The target is a metallopeptidase family protein from Bacteria candidate phyla.

Target sequence: MDHKDFETLIADAVNSLPQSIRDKIRNVAFLVDENTMGNLLGLYHGVPNTHKPLYHPFLPDTITIYRKTIEQEARSAGEQLEKVVKRVVWHEIGHHLGFGEKKIRELEKKWAKEERI

Starting nanobody, numbered sequentially along the chain: EVQLVESGGGVVQPGGSLRLSCAASGFNLRNSILMWYRQAAGIERELIAAIAINGATYYVDSVKGRFTISRDNSENTMYLQMNSLRAEDTGLYYCARIFVLPGDGLIFGGFGSWGQGTLVTVSS

This is the structural model for those sequences.
Amino acid sequence: MDHKDFETLIADAVNSLPQSIRDKIRNVAFLVDENTMGNLLGLYHGVPNTHKPLYHPFLPDTITIYRKTIEQEARSAGEQLEKVVKRVVWHEIGHHLGFGEKKIRELEKKWAKEERI
Amino acid sequence: EVQLVESGGGVVQPGGSLRLSCAASGFNLRNSILMWYRQAAGIERELIAAIAINGATYYVDSVKGRFTISRDNSENTMYLQMNSLRAEDTGLYYCARIFVLPGDGLIFGGFGSWGQGTLVTVSS
């Protein structure tokens, strides 16, 4: 899949979230990684504690999306690529919002039911 | 296809210097926030330097004064000049970039991509 098309899937996944969740998203960048890190599909990383000069722009938090691992997961599971991307994006957004692993899994089920149309 | 390719890594003595390059293809670096990360064995990638679109720079304290990030838009390449290298600088060095897609209704800071990494080993 083309890199640009993959970014579109990520944007669509974010835009499919409930409005109340979208209103809470702040300054985060999605980095597509063509490398692999084991079986990881995505990884949230907050910006490290830093000293920032007066004129230095604030750097965003990052969510890494492992394209090859996601494509392999979609093929092996027989799922549409867009569904796997959405699941990963929603999961990492849960981390960005400060939720733990158990709460994120609960929220993913709730969001999926609310999106059913 | 969009790619970032790091080069310039190698083995160097403590106190030595290396210049890393990050060559971009498939996109133009001029409209991107550019970053260098390093990854030591057994830990996550850590941001060490960044350069904003307007040219403002950021460094973590452990490299400030020793490393210099720069870019050459005509060569579509970013650089990291590393001086006074120490054993703790050993690791895999990645470049990354971030840009915001205009006009797409995005509600987040932007998109980005990673390079493939270049290894720096500082040993006597």

The structures are computed rather than measured, as is every verdict on whether a mutation strengthens, weakens or maintains binding.

The starting nanobody serves as the first template. I107P, in CDR3, is predicted to improve binding. The isoleucine only grazes target R22 and I25, whereas the proline rests against V14 and R22, both in helical parts of the target. Its compact ring probably fits this surface better, and may also steady the loop by restricting the backbone. This design becomes the template.

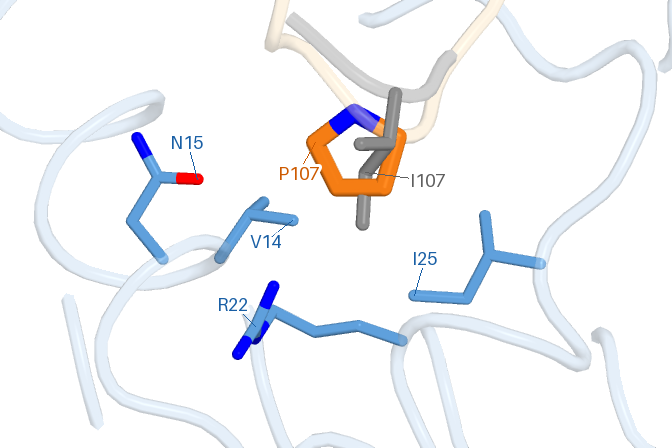
I107P beside target V14, N15, R22 and I25, with the old side chain in gray, the new one in orange and target residues in blue. Each close-up shows one of several predicted models, with close polar atoms joined by dashes; the text counts only contacts that most of the models share.

With Y58D, in CDR2, computed binding goes down. The tyrosine lies against the target loop residues Y55 and L59, and the aspartate trades both for a contact with target H56. A short, charged side chain is likely a poor substitute for a broad ring on this largely nonpolar patch. The template keeps Y58.

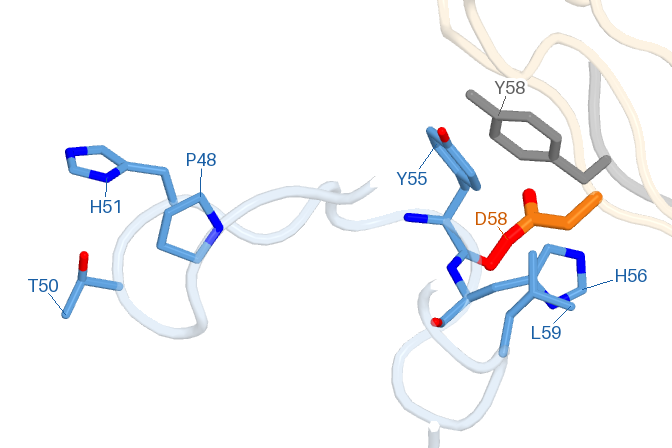
Y58D with nearby target residues, including Y55, H56 and L59.

The CDR1 mutation I33Y is expected to reduce affinity. Both side chains contact target F58, and binder L47 even gains a contact with target L59, so the contacts do not explain the decline. The binder retains I33.

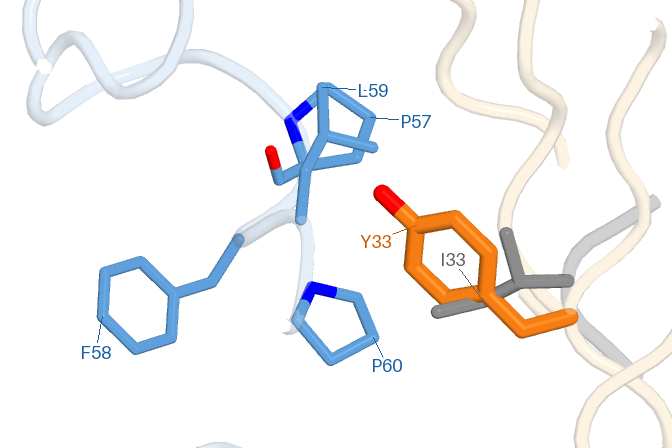
I33Y beside target P57, F58, L59 and P60.

F99Y/S113F changes two CDR3 residues, and the resulting design is more likely to bind, by the model. Binder F99 has no stable partner, but the hydroxyl added by tyrosine forms a hydrogen bond to target E7. At position 113, a serine that only brushes target H3, L31 and V32 gives way to a ring that packs against H3 and V32. Binder F111 also picks up a contact with target A11. The hydrogen bond, the added packing or both could account for the gain, and both mutations enter the template.

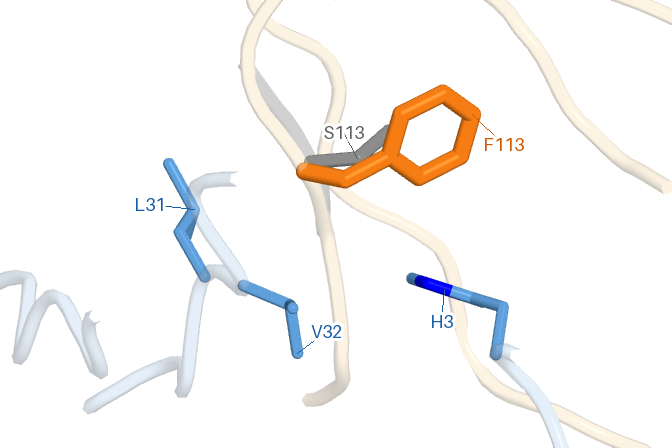
S113F with target H3, L31 and V32.

P107Q, in CDR3, is predicted to impair binding. The proline's packing against target V14 and R22 disappears, and the glutamine makes only glancing contact with target D23 and I25. Like the earlier isoleucine, it fails to settle against V14, which supports the idea that proline's shape suits this site. P107 stays.

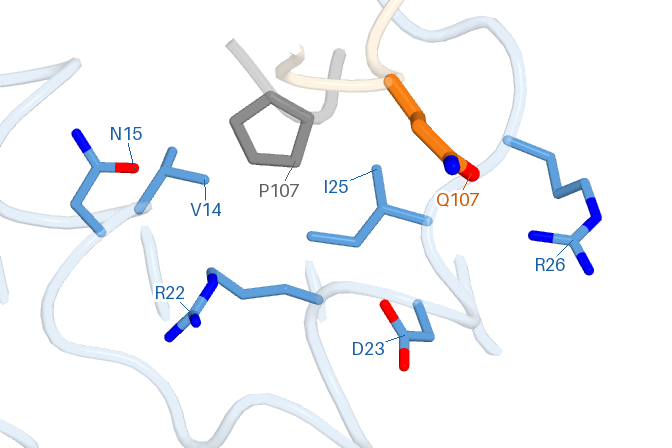
P107Q among target residues including V14, R22, D23 and I25.

The CDR3 pair F108E/G109E is predicted to be severely damaging. In the template, F108 sits on a hydrophobic patch formed by target V14, V28 and F30, while G109 makes a backbone hydrogen bond with target V28. The mutant cannot be placed reliably, so its contacts are unknown. Burying two carboxylates near nonpolar side chains would plausibly be costly, though this design cannot divide the blame between them. Neither is kept.

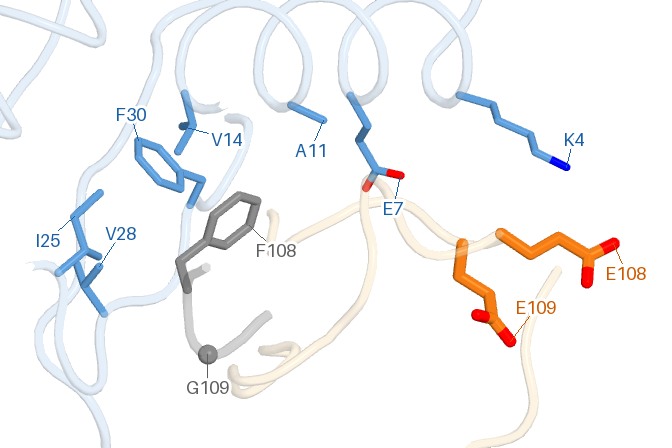
F108E/G109E laid onto the template's pose, near target residues including V14, V28 and F30.

Computed binding falls with R97Y/F113S, also in CDR3. Position 97 stays at the fringe of the interface, with arginine skimming target L31 and tyrosine skimming H3 and L31. The serine gives up the packing of F113 against target H3 and V32. The whole binder also shifts: its P107 leaves target V14 and R22 for A29, its L106 moves onto target V14 and F30, and its V2 loses target H3. Removing the ring may loosen an anchor, but either mutation could drive the shift. The template is unchanged.

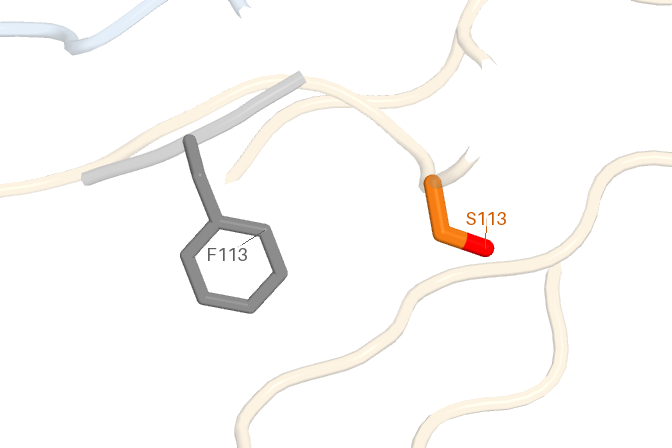
F113S, with the old binder laid onto the new pose and no target residue close enough to be drawn.

Y58M, in CDR2, is predicted to be tolerated, with little change in binding. In the current template the tyrosine touches target Y55, H56 and F58, of which methionine keeps only F58. Taken with the aspartate result, this suggests that the position needs some nonpolar bulk, which need not be aromatic. The template retains tyrosine.

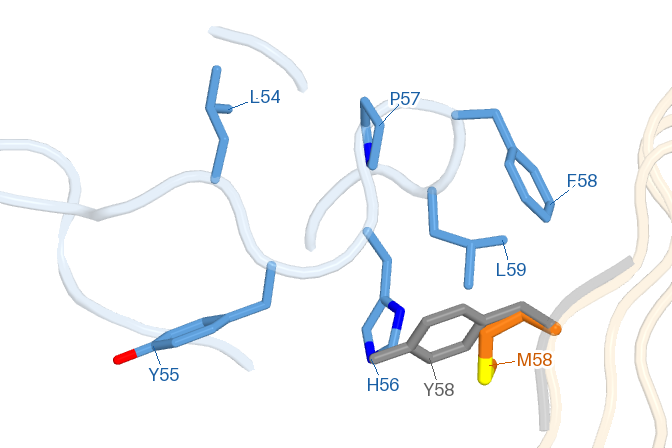
Y58M alongside the target segment from L54 to L59.

The CDR3 combination G109T/F113S leaves computed binding about where it was. Threonine preserves the backbone pairing with target V28, adds hydrogen bonds to target N27 and the V28 backbone, and leans on target P60. Meanwhile, serine at 113 has only faint contact with target H3, L31 and V32. A gain at 109 may be offsetting a loss at 113, although neither mutation is tested alone. Neither is carried forward.

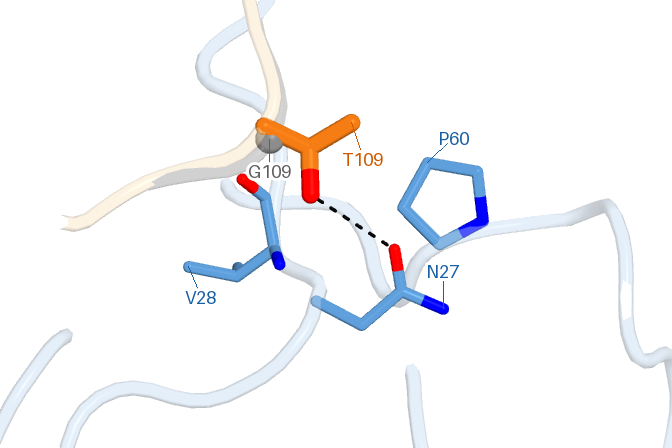
G109T with target N27, V28 and P60.

G110W/F111R, in CDR3, is expected to reduce affinity sharply. The tryptophan keeps the backbone hydrogen bond to target F30 and adds contact with target A29. The arginine forms a salt bridge with target E7, but the phenylalanine's packing across target E7, I10, A11 and F30 is gone. Farther away, binder I33, A50 and A52 all lose touch with target F58. The new contacts apparently cannot repay the lost packing, and the bulk of tryptophan may add to the disturbance. The design is set aside.

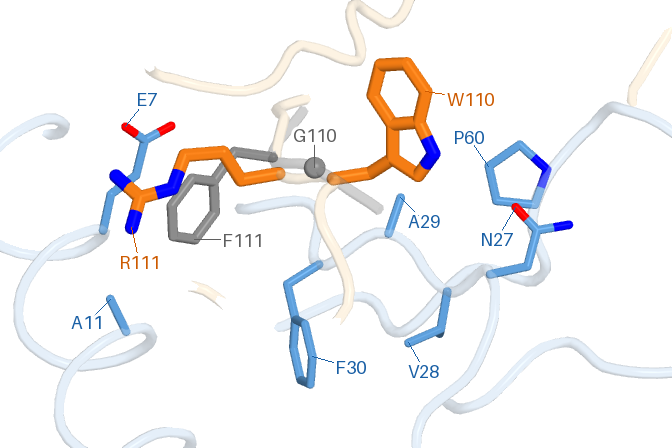
G110W/F111R with target residues including E7, A11, A29 and F30.

The single mutation F111H makes the nanobody far less likely to bind, by the model. No dependable bound structure emerges. Histidine is aromatic too, but it is smaller and much more polar than phenylalanine, and probably suits the surface around target I10, A11 and F30 poorly. Together with the arginine design, this points to a need for a hydrophobic ring, and F111 remains.

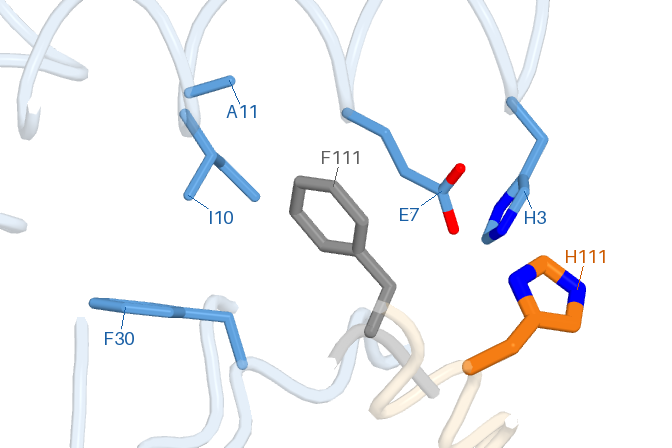
F111H laid onto the template's pose, beside target H3, E7, I10, A11 and F30.

At the neighboring CDR3 position, G112I is predicted to impair binding greatly. The glycine backbone hydrogen bonds to both F30 and V32 of the target, as one β-strand does to another. Isoleucine touches target A29 and L31 but keeps only the F30 bond. Binder V2, I98 and F111 also lose their contacts with target H3, L31 and A11, respectively. The branched side chain seems to wedge apart chains that glycine allows to lie close together. The template keeps G112.

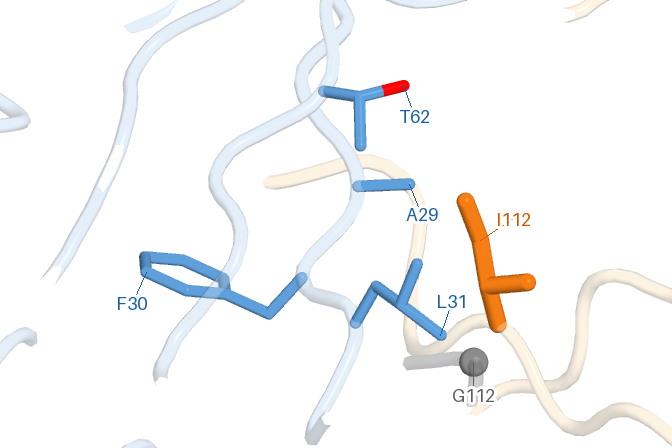
G112I with target A29, F30, L31 and T62.

Computed binding drops steeply with F108P, in CDR3, and the model finds no convincing placement for the mutant. The mutation removes the aromatic ring that covers target V14, V28 and F30, and puts a second proline directly after binder P107. Lost hydrophobic contact and an overly constrained backbone are both plausible causes. F108 is retained.

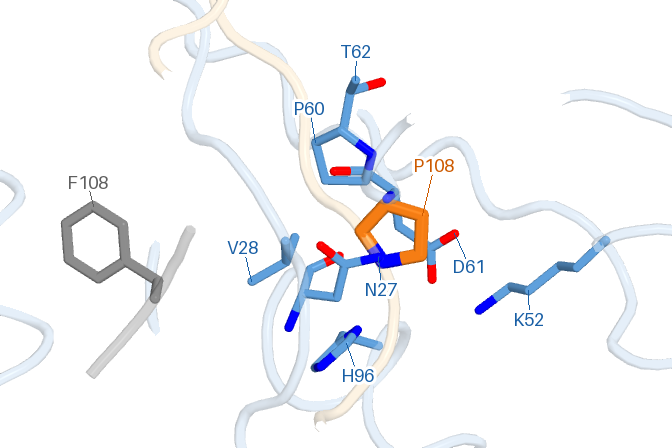
F108P laid onto the template's pose, with target residues including N27, V28 and P60.

G112A adds a single methyl group to CDR3 and is predicted to be highly damaging. The bound arrangement is too uncertain to show whether the backbone bonds to target F30 and V32 survive. Because alanine and isoleucine both fare so poorly, the likely requirement is glycine itself, either for its lack of a side chain or for the backbone angles it permits. G112 again stays.

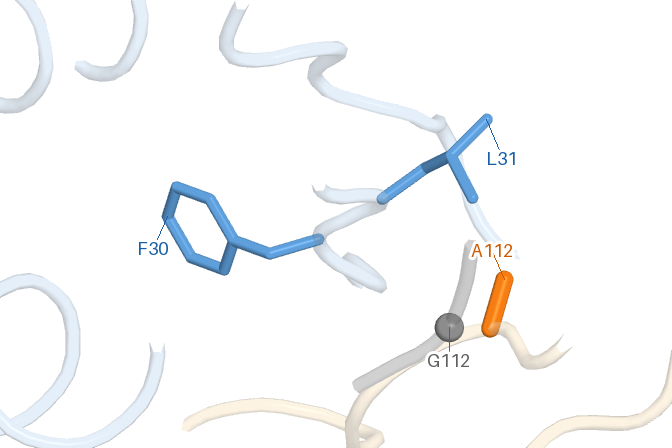
G112A beside target F30 and L31.

F108Y, which adds a hydroxyl to this CDR3 ring, is expected to lower affinity. The tyrosine lies against target I25 instead of the patch of V14, V28 and F30. Binder P107 also loses target V14 and R22, and binder A50 loses target F58. The patch may have no room or polar partner for the hydroxyl, forcing the ring elsewhere. The template keeps phenylalanine.

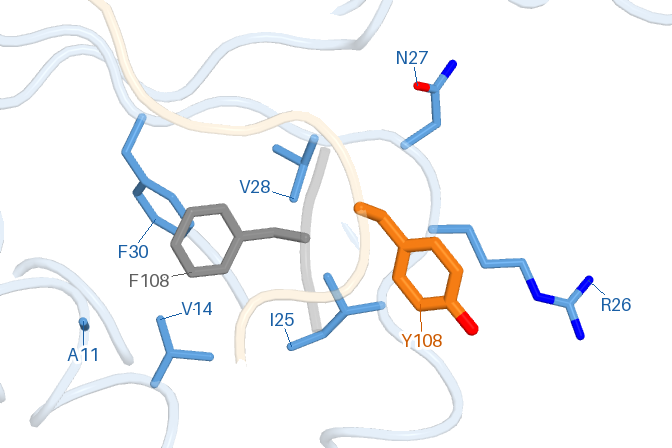
F108Y among target residues including V14, I25, V28 and F30.

G109Y, in CDR3, is predicted to be advantageous. The backbone hydrogen bond with target V28 persists, and the new ring packs against target N27, V28 and P60, although binder F111 loses its contact with target A11. Unlike position 112, this glycine site appears to have room for a side chain that covers more of the target. Threonine reaches N27 and P60 from the same position, which fits that reading. Y109 joins the template.

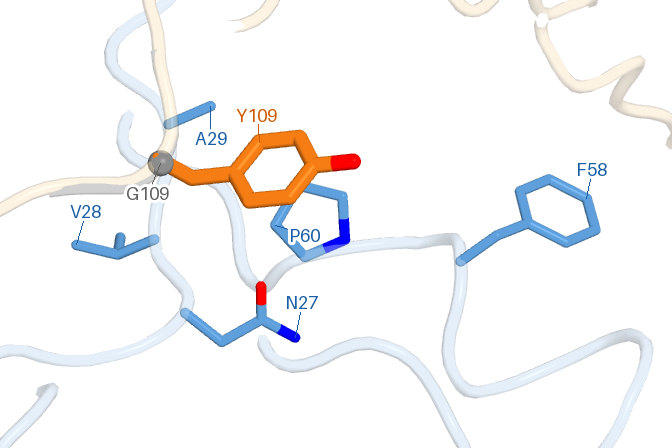
G109Y with target N27, V28, A29, F58 and P60.

With G110F/G112Y in CDR3, the design is much less likely to bind, by the model, and its position on the target is uncertain. In the template, these two glycines pair through their backbones with target F30 and V32, and two large rings probably obstruct that close approach. The earlier mutations at 112 suggest that G112Y could be enough to cause the loss, so the effect of G110F remains unresolved. Both glycines are kept.

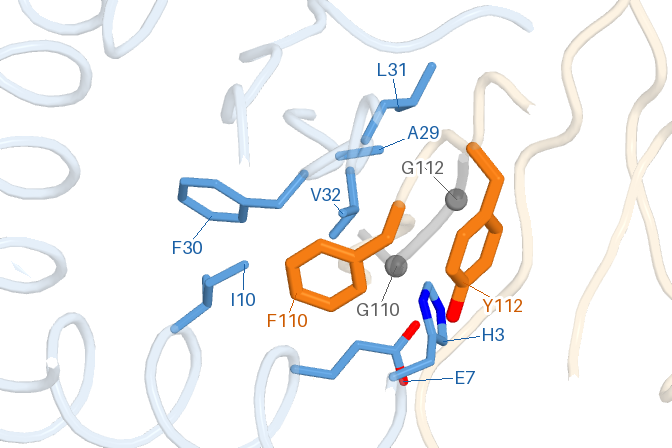
G110F/G112Y laid onto the template's pose, near target residues including A29, F30, L31 and V32.

F108K, in CDR3, is predicted to weaken binding. The lysine makes a backbone hydrogen bond with target N27 but leaves the patch of V14, V28 and F30. The loop rearranges, with binder Y109 moving onto target V14 and F30 and binder G110 pairing with target V28. Binder A50 loses target F58 and L59, and binder L106 loses target A11. Y109 may partly stand in for the missing phenylalanine, at the expense of contacts elsewhere. The mutation is not adopted.

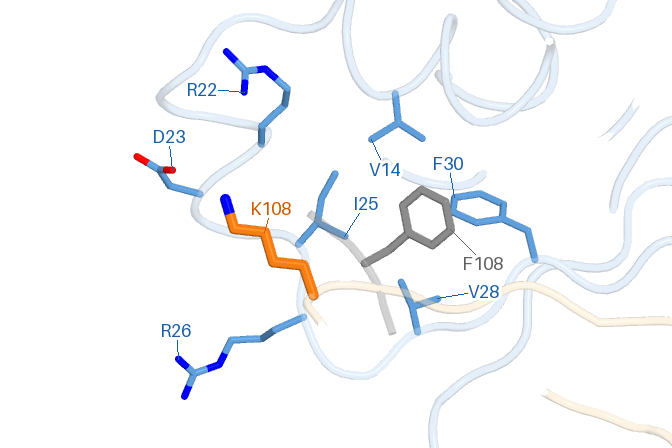
F108K with target residues including V14, I25, V28 and F30.

The best design of the series carries I107P/F99Y/S113F/G109Y. Its computed binding is far better than that of the starting nanobody, and its interface is predicted with confidence.

Final sequence: EVQLVESGGGVVQPGGSLRLSCAASGFNLRNSILMWYRQAAGIERELIAAIAINGATYYVDSVKGRFTISRDNSENTMYLQMNSLRAEDTGLYYCARIYVLPGDGLPFYGFGFWGQGTLVTVSS

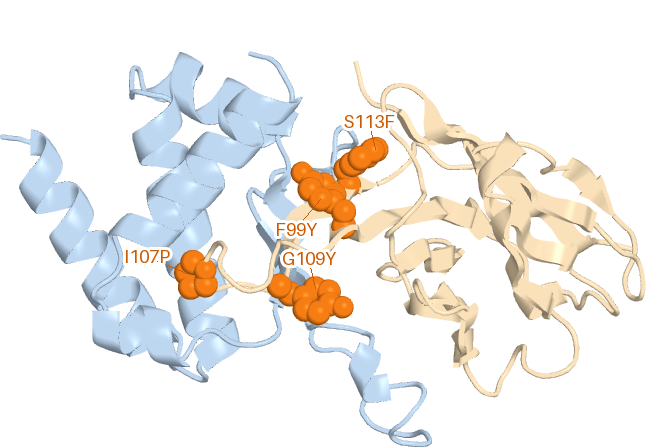
The whole final complex, with the target in pale blue, the binder in pale orange and the side chains that differ from the start as orange spheres.

For this target, the predictions favor a binder whose CDR3 runs along the target strand from V28 to V32. Binder Y109, G110, G112 and the adjoining framework residue W114 supply the backbone hydrogen bonds. Glycine is strongly preferred at 112. It is also the safest choice at 110, although that position is changed only alongside others.

Around this pairing, the model favors rings that cover nonpolar surface. Phenylalanine suits binder position 108, against target V14, V28 and F30, and position 111, against target E7, I10 and F30. Proline at 107 fits against target V14 and R22, and tyrosine at 109 reaches target N27 and P60. Binder Y99 and F113 are favored as a pair, the first bonding to target E7 and the second covering target H3 and V32.

Beyond the strand, binder M35, A50, A52 and Y58 meet the target patch of Y55, F58 and L59, where methionine serves about as well as tyrosine at binder position 58. Binder I98 rests on target A29, L31 and P60, and binder R45 forms a salt bridge with target D33, though neither is varied. The predictions argue against aspartate at binder position 58, tyrosine at 33 and glutamine at 107, and most strongly against giving up the phenylalanines at 108 and 111 or adding a side chain at 112.